Shaping a nanobody against a DUF2218 protein

We begin with a 120-residue nanobody, modelled with its three CDR loops and part of its framework resting against the DUF2218 domain-containing protein of Sedimenticola thiotaurini. The structures and binding outcomes here are all in silico predictions, a model's reading of the interface rather than measurements.

The target sequence: MMTVTHIATGTGDIYLKKLCHYFARQVPATYSGTKARIEFPFAPCYIDIDQRQMKISIETDNQDALTEAENRLTEQLARLTQQDASTIRWVRSEPL

The starting nanobody, numbered sequentially rather than by an antibody scheme: QVQLQESGGGLVQPGGSLRLSCAASGSTSGIATMGWYRQDPGKGRELVALIGPKGLPFYAGSVKGRFTISRDNAKNTVYLEMSSLKPEDTAVYYCNARALIGPFPAERFWGQGTQVTVSS

The binder's Thr33, Leu50, Leu56 and Phe58 gather around a target loop bearing Pro41 and Phe42. In CDR3, Arg98 forms a salt bridge with target Glu39, while Leu100 and Phe104 lie against the target's strands. Binder Tyr37 and Arg108 share target Asp61. Each step alters the binder and is compared with the working design, the best so far.

We first pair p.Ala32Ser in CDR1 with p.Leu50Phe in CDR2, and predicted affinity decreases. Ala32 only grazes the target, whereas Leu50 lies against target Pro41 and Phe42. An aromatic ring may crowd that spot, but the variant has no reliable pose to check, and we drop both substitutions.

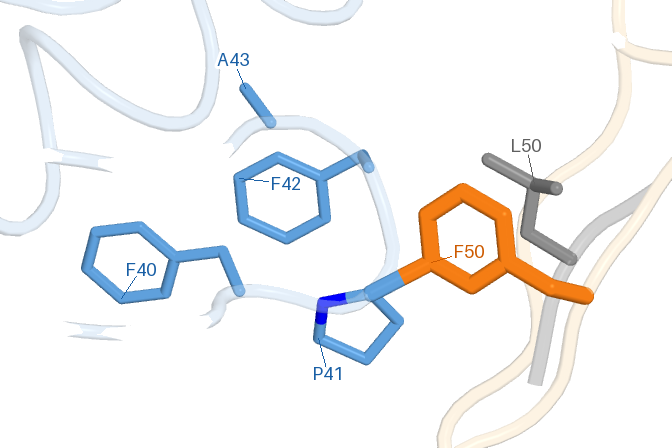
Here p.Leu50Phe appears beside target Pro41 and Phe42, with the old side chain gray, the new one orange and target residues blue. Throughout, dashed lines are the polar contacts of just the one model drawn; the text goes by what most predictions agree on, which may be fewer bonds.

Next, p.Leu56Met in CDR2 with p.Arg98Glu in CDR3 is predicted to weaken binding. Leu56 normally covers target Pro41, and Arg98 pairs with target Glu39. Facing one acid with another could be repulsive, though the model cannot place this variant and the methionine may contribute.

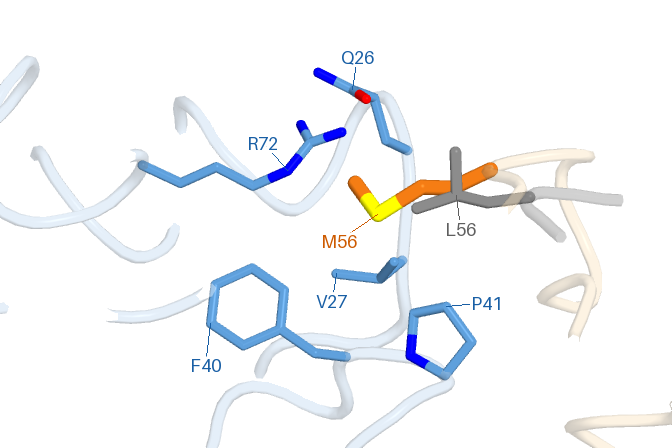
The substitution p.Leu56Met is shown near target Val27, Phe40 and Pro41.

Combining p.Thr33Ala in CDR1 with p.Arg98Leu ranks worse. Alanine offers target Pro41 less surface than threonine, and leucine cannot form a salt bridge with target Glu39. Either loss could matter; no dependable pose emerges.

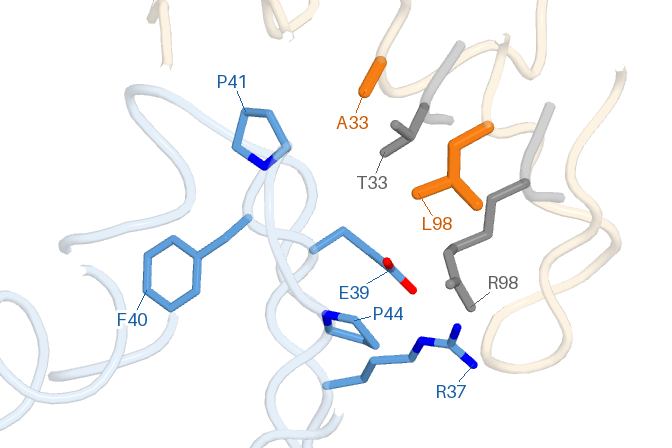
The sites of p.Arg98Leu and p.Thr33Ala are drawn with target Glu39, Pro41 and Pro44.

With p.Pro57Ala in CDR2 and p.Glu107Arg in CDR3, predicted affinity increases. Neither position touches the target consistently, before or after, so contacts do not explain the gain. Loop flexibility or overall charge might. Both substitutions enter the working design.

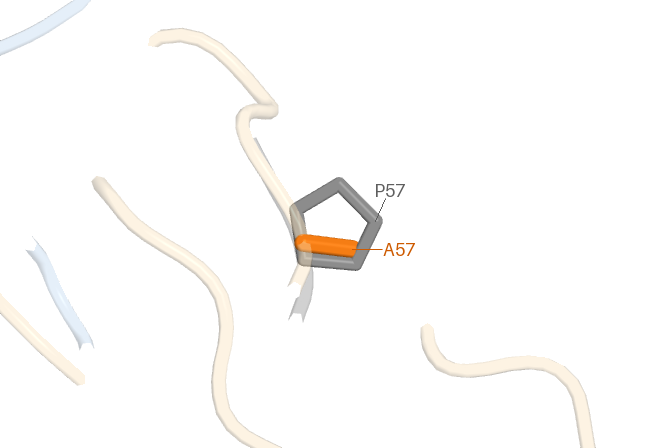
This view shows p.Pro57Ala, with no target residue close enough to draw.

The CDR3 pair p.Arg98Tyr and p.Leu100Ile is computed to be strongly unfavorable. In the working design, Arg98 bridges to target Glu39 and hydrogen bonds to the backbone of target Pro41, while Leu100 leans on target Arg37 and Glu39. Tyrosine removes the charge and isoleucine branches closer to the backbone, but with the pose uncertain we cannot apportion the cost.

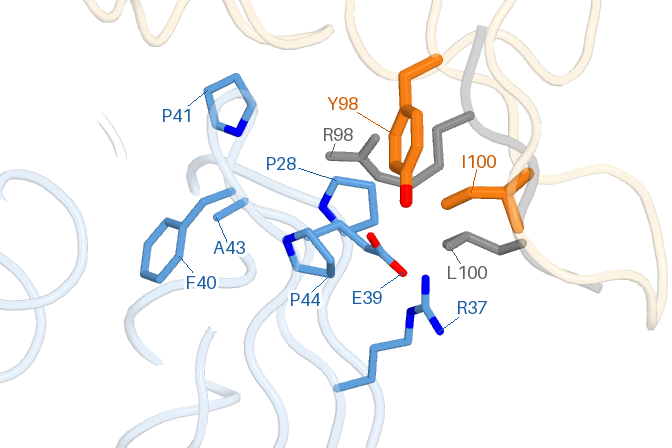
Both p.Arg98Tyr and p.Leu100Ile appear among target Arg37, Glu39, Pro41 and Pro44.

Now p.Ala32Arg joins p.Ile51Phe in CDR2, and the design ranks far worse. Ala32 just brushes target Pro28 and Glu39, and Ile51 just brushes target Pro41. The bulkier replacements may disturb the loops themselves, although no trustworthy pose is available to show it.

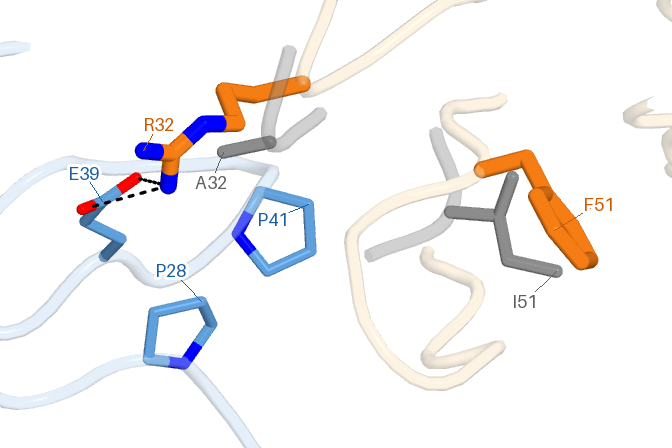
The pair p.Ala32Arg and p.Ile51Phe is shown with target Pro28, Glu39 and Pro41.

On its own, p.Arg108Tyr in CDR3 is predicted to destabilize the complex. The salt bridge to target Asp61 disappears, and tyrosine finds no lasting contact in its place. We can infer that this charge pair is useful, and Arg108 stays.

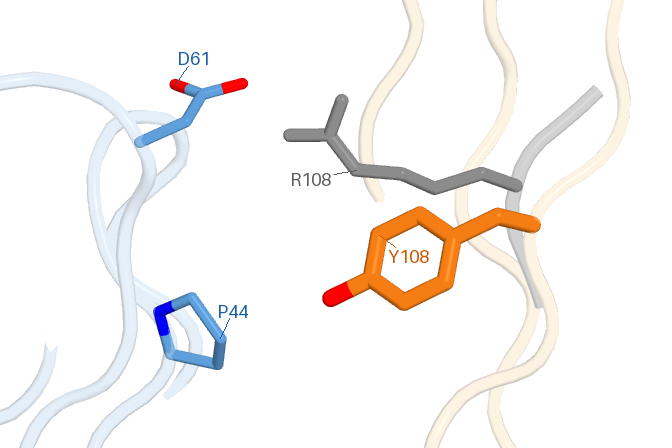
The substitution p.Arg108Tyr is drawn near target Pro44 and Asp61.

Putting p.Ala32Ser together with p.Lys54Leu in CDR2 leaves predicted affinity about the same. Ser32 hardly reaches target Glu39. Position 54 gives up a hydrogen bond to the backbone of target Ala24, stays against Gln26 and adds contact with Val27. Nonpolar packing may offset the lost bond. The working design is unchanged.

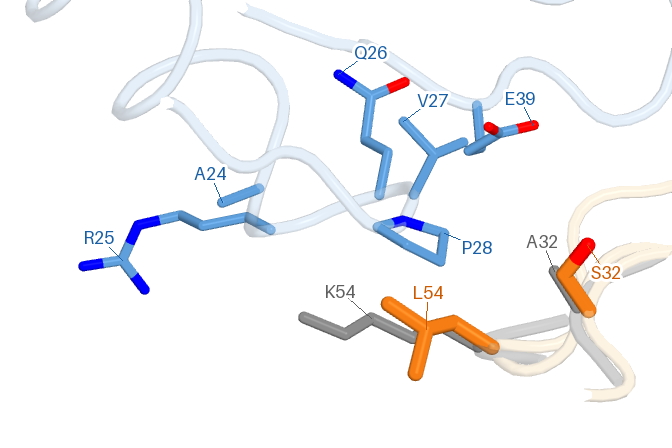
Here p.Lys54Leu and p.Ala32Ser appear with target Ala24, Gln26, Val27 and Glu39.

Then p.Leu50Val with p.Pro103Leu in CDR3 is predicted to strengthen binding greatly. Valine keeps the contacts with target Pro41 and Phe42. Where proline merely skimmed target Arg37, Leu103 spreads across strand residues Thr30, Ser32, Lys35, Ala36 and Arg37. Binder Leu100 also reaches target Pro28, while binder Leu47 and Arg98 lose contact with target Asn62 and Pro44, respectively. The broader coverage of the strands is a plausible cause, but the substitutions are not tested apart. We carry both forward.

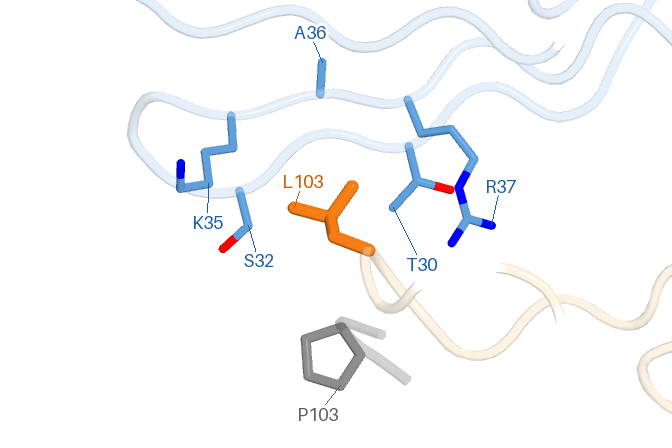
The substitution p.Pro103Leu is shown against target Thr30, Ser32, Lys35, Ala36 and Arg37.

In the same loop, p.Pro105Gly is computed to be favorable. Proline scarcely meets target Arg37, whereas glycine hydrogen bonds to it through the backbone. Glycine has the amide hydrogen that proline lacks and can bend in more ways, which may let the loop settle. Binder Arg98 trades its bonds to the target backbone for one to Tyr46 and packing against Glu39 and Pro44, while Leu103 leaves target Lys35. Gly105 joins the working design.

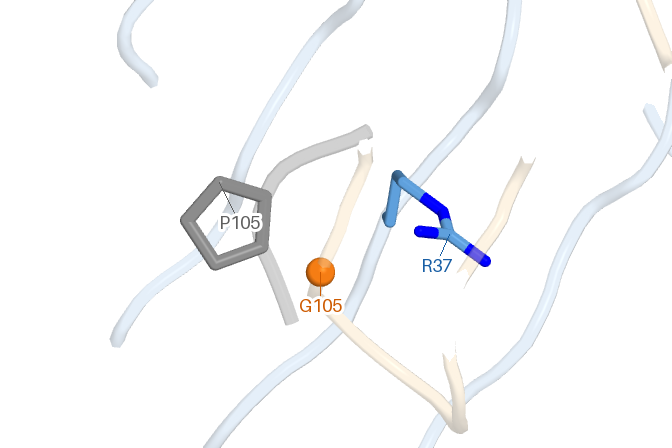
This close-up shows p.Pro105Gly beside target Arg37.

With p.Thr33Leu and the CDR2 substitution p.Phe58Val, predicted affinity decreases sharply. Thr33 rests on target Pro41, and the Phe58 ring spans target Phe42 and helix residues Asp64, Ala65 and Glu68. Valine is probably too short for that span, and leucine may crowd the proline, but the variant's placement is unresolved.

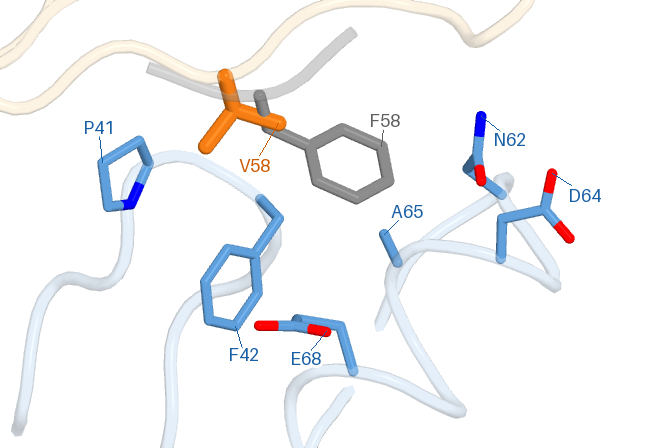
The substitution p.Phe58Val is drawn with target Phe42, Asp64, Ala65 and Glu68.

Taken alone, p.Ala32Ser ranks about level. Serine now touches target Glu39 and hydrogen bonds to it, but binder Leu100, Gly102 and Leu103 lose contacts with target Pro28, Arg37 and Thr30, respectively, and binder Arg98 approaches the like-charged Arg37. The gains and losses seem to cancel, so we keep alanine.

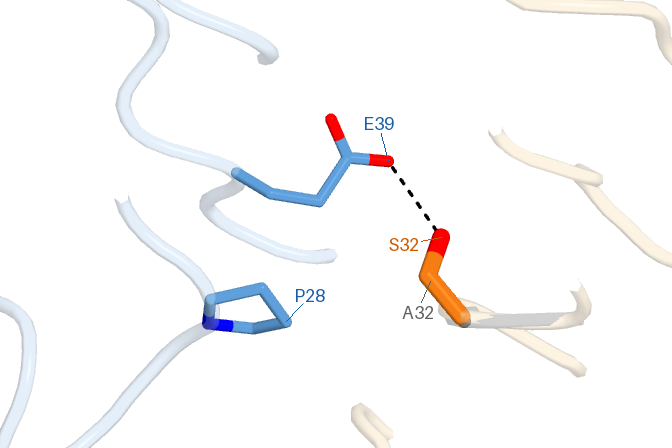
Here p.Ala32Ser sits near target Pro28 and Glu39.

Together, p.Ile51Ala and p.Gly105Ala are predicted to destabilize the complex substantially. Position 51 remains at the fringe of target Pro41, but the backbones of binder residues 102, 103 and 105 all lose their hydrogen bonds to target Arg37. Like proline, alanine at 105 may disfavor a shape that glycine allows, though shrinking Ile51 could also unsettle the nanobody.

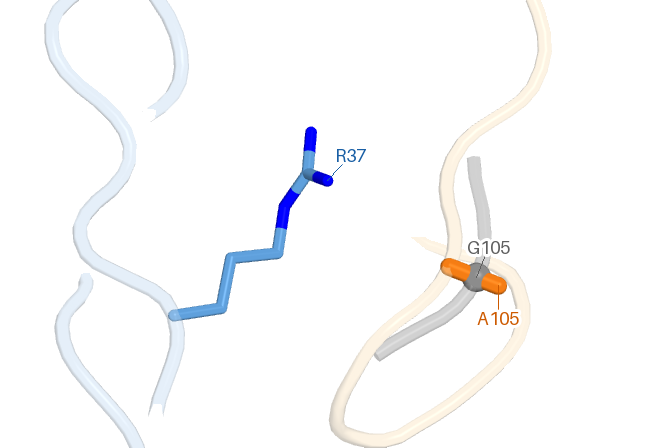
The substitution p.Gly105Ala is shown next to target Arg37.

In CDR2, p.Gly52Asp with p.Pro53Gln ranks much worse. Asp52 presses on target Pro41, which glycine hardly touched, while Gln53 gives up proline's contact with target Pro28. Binder Lys54 also lets go of target Ala24 and Gln26. A charge against a nonpolar ring and a reshaped turn are both possible causes.

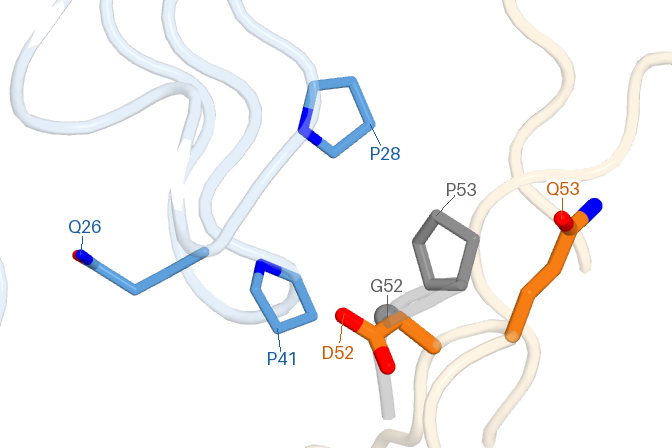
The pair p.Gly52Asp and p.Pro53Gln appears with target Gln26, Pro28 and Pro41.

For p.Gly102Trp in CDR3, predicted affinity is essentially unchanged. The backbone bond to target Arg37 is lost, and the large ring finds no steady partner. Binder Phe104 appears to compensate, bonding to Arg37 through its backbone and taking over from Leu103 against target Thr30. Gly102 stays.

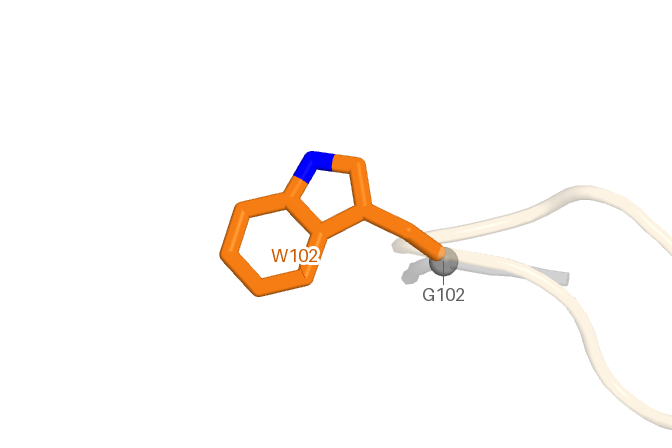
This view shows p.Gly102Trp, with no target residue within drawing range.

Pairing p.Thr33Asn with p.Arg98Ser is predicted to weaken binding markedly. Asparagine still lies on target Pro41, but serine loses the salt bridge to target Glu39, the bond to Tyr46 and the contact with Pro44. Binder Leu100, Gly102 and Leu103 also lose contacts with target Arg37, although Phe104 gains a backbone bond there. Arginine's reach and charge seem important, though it is never replaced alone.

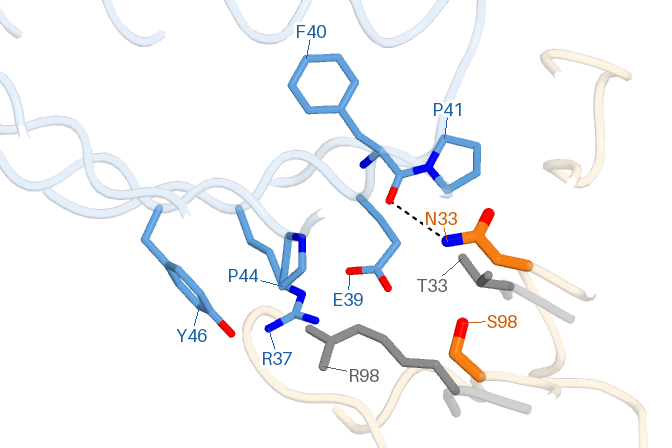
Both p.Arg98Ser and p.Thr33Asn are drawn with target Glu39, Pro41, Pro44 and Tyr46.

The best design overall therefore carries p.Leu50Val, p.Pro57Ala, p.Pro103Leu, p.Pro105Gly and p.Glu107Arg. It ranks far better than the start, and its interface is predicted with confidence.

Its sequence: QVQLQESGGGLVQPGGSLRLSCAASGSTSGIATMGWYRQDPGKGRELVAVIGPKGLAFYAGSVKGRFTISRDNAKNTVYLEMSSLKPEDTAVYYCNARALIGLFGARRFWGQGTQVTVSS

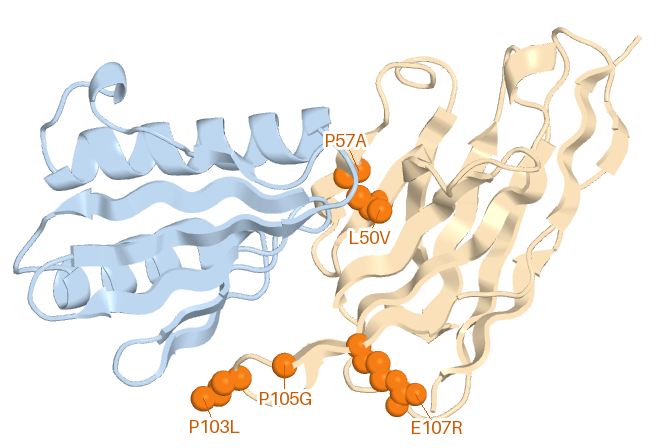
The whole final complex shows the target in pale blue and the binder in pale orange, with side chains that differ from the start as orange spheres.

What does this target want? The predictions favor binder arginines at 98 and 108, facing target Glu39 and Asp61. Around target Pro41 and Phe42 they favor compact packing from binder Thr33, Val50 and Leu56, with an aromatic ring at 58 reaching the helix and Pro53 against target Pro28. Over the strands, they favor nonpolar binder Leu100, Leu103 and Phe104, with glycine at 105 and a CDR3 backbone free to bond with target Arg37. Binder Ala57 and Arg107 are favored as a pair, for unclear reasons.

The predictions argue against removing either salt-bridging arginine, shrinking Phe58, crowding the Pro41 patch or altering the CDR2 turn at 52 and 53, though much of that evidence comes from paired substitutions. An added hydrogen bond or a larger side chain brings no predicted benefit in itself when neighboring contacts are lost in exchange.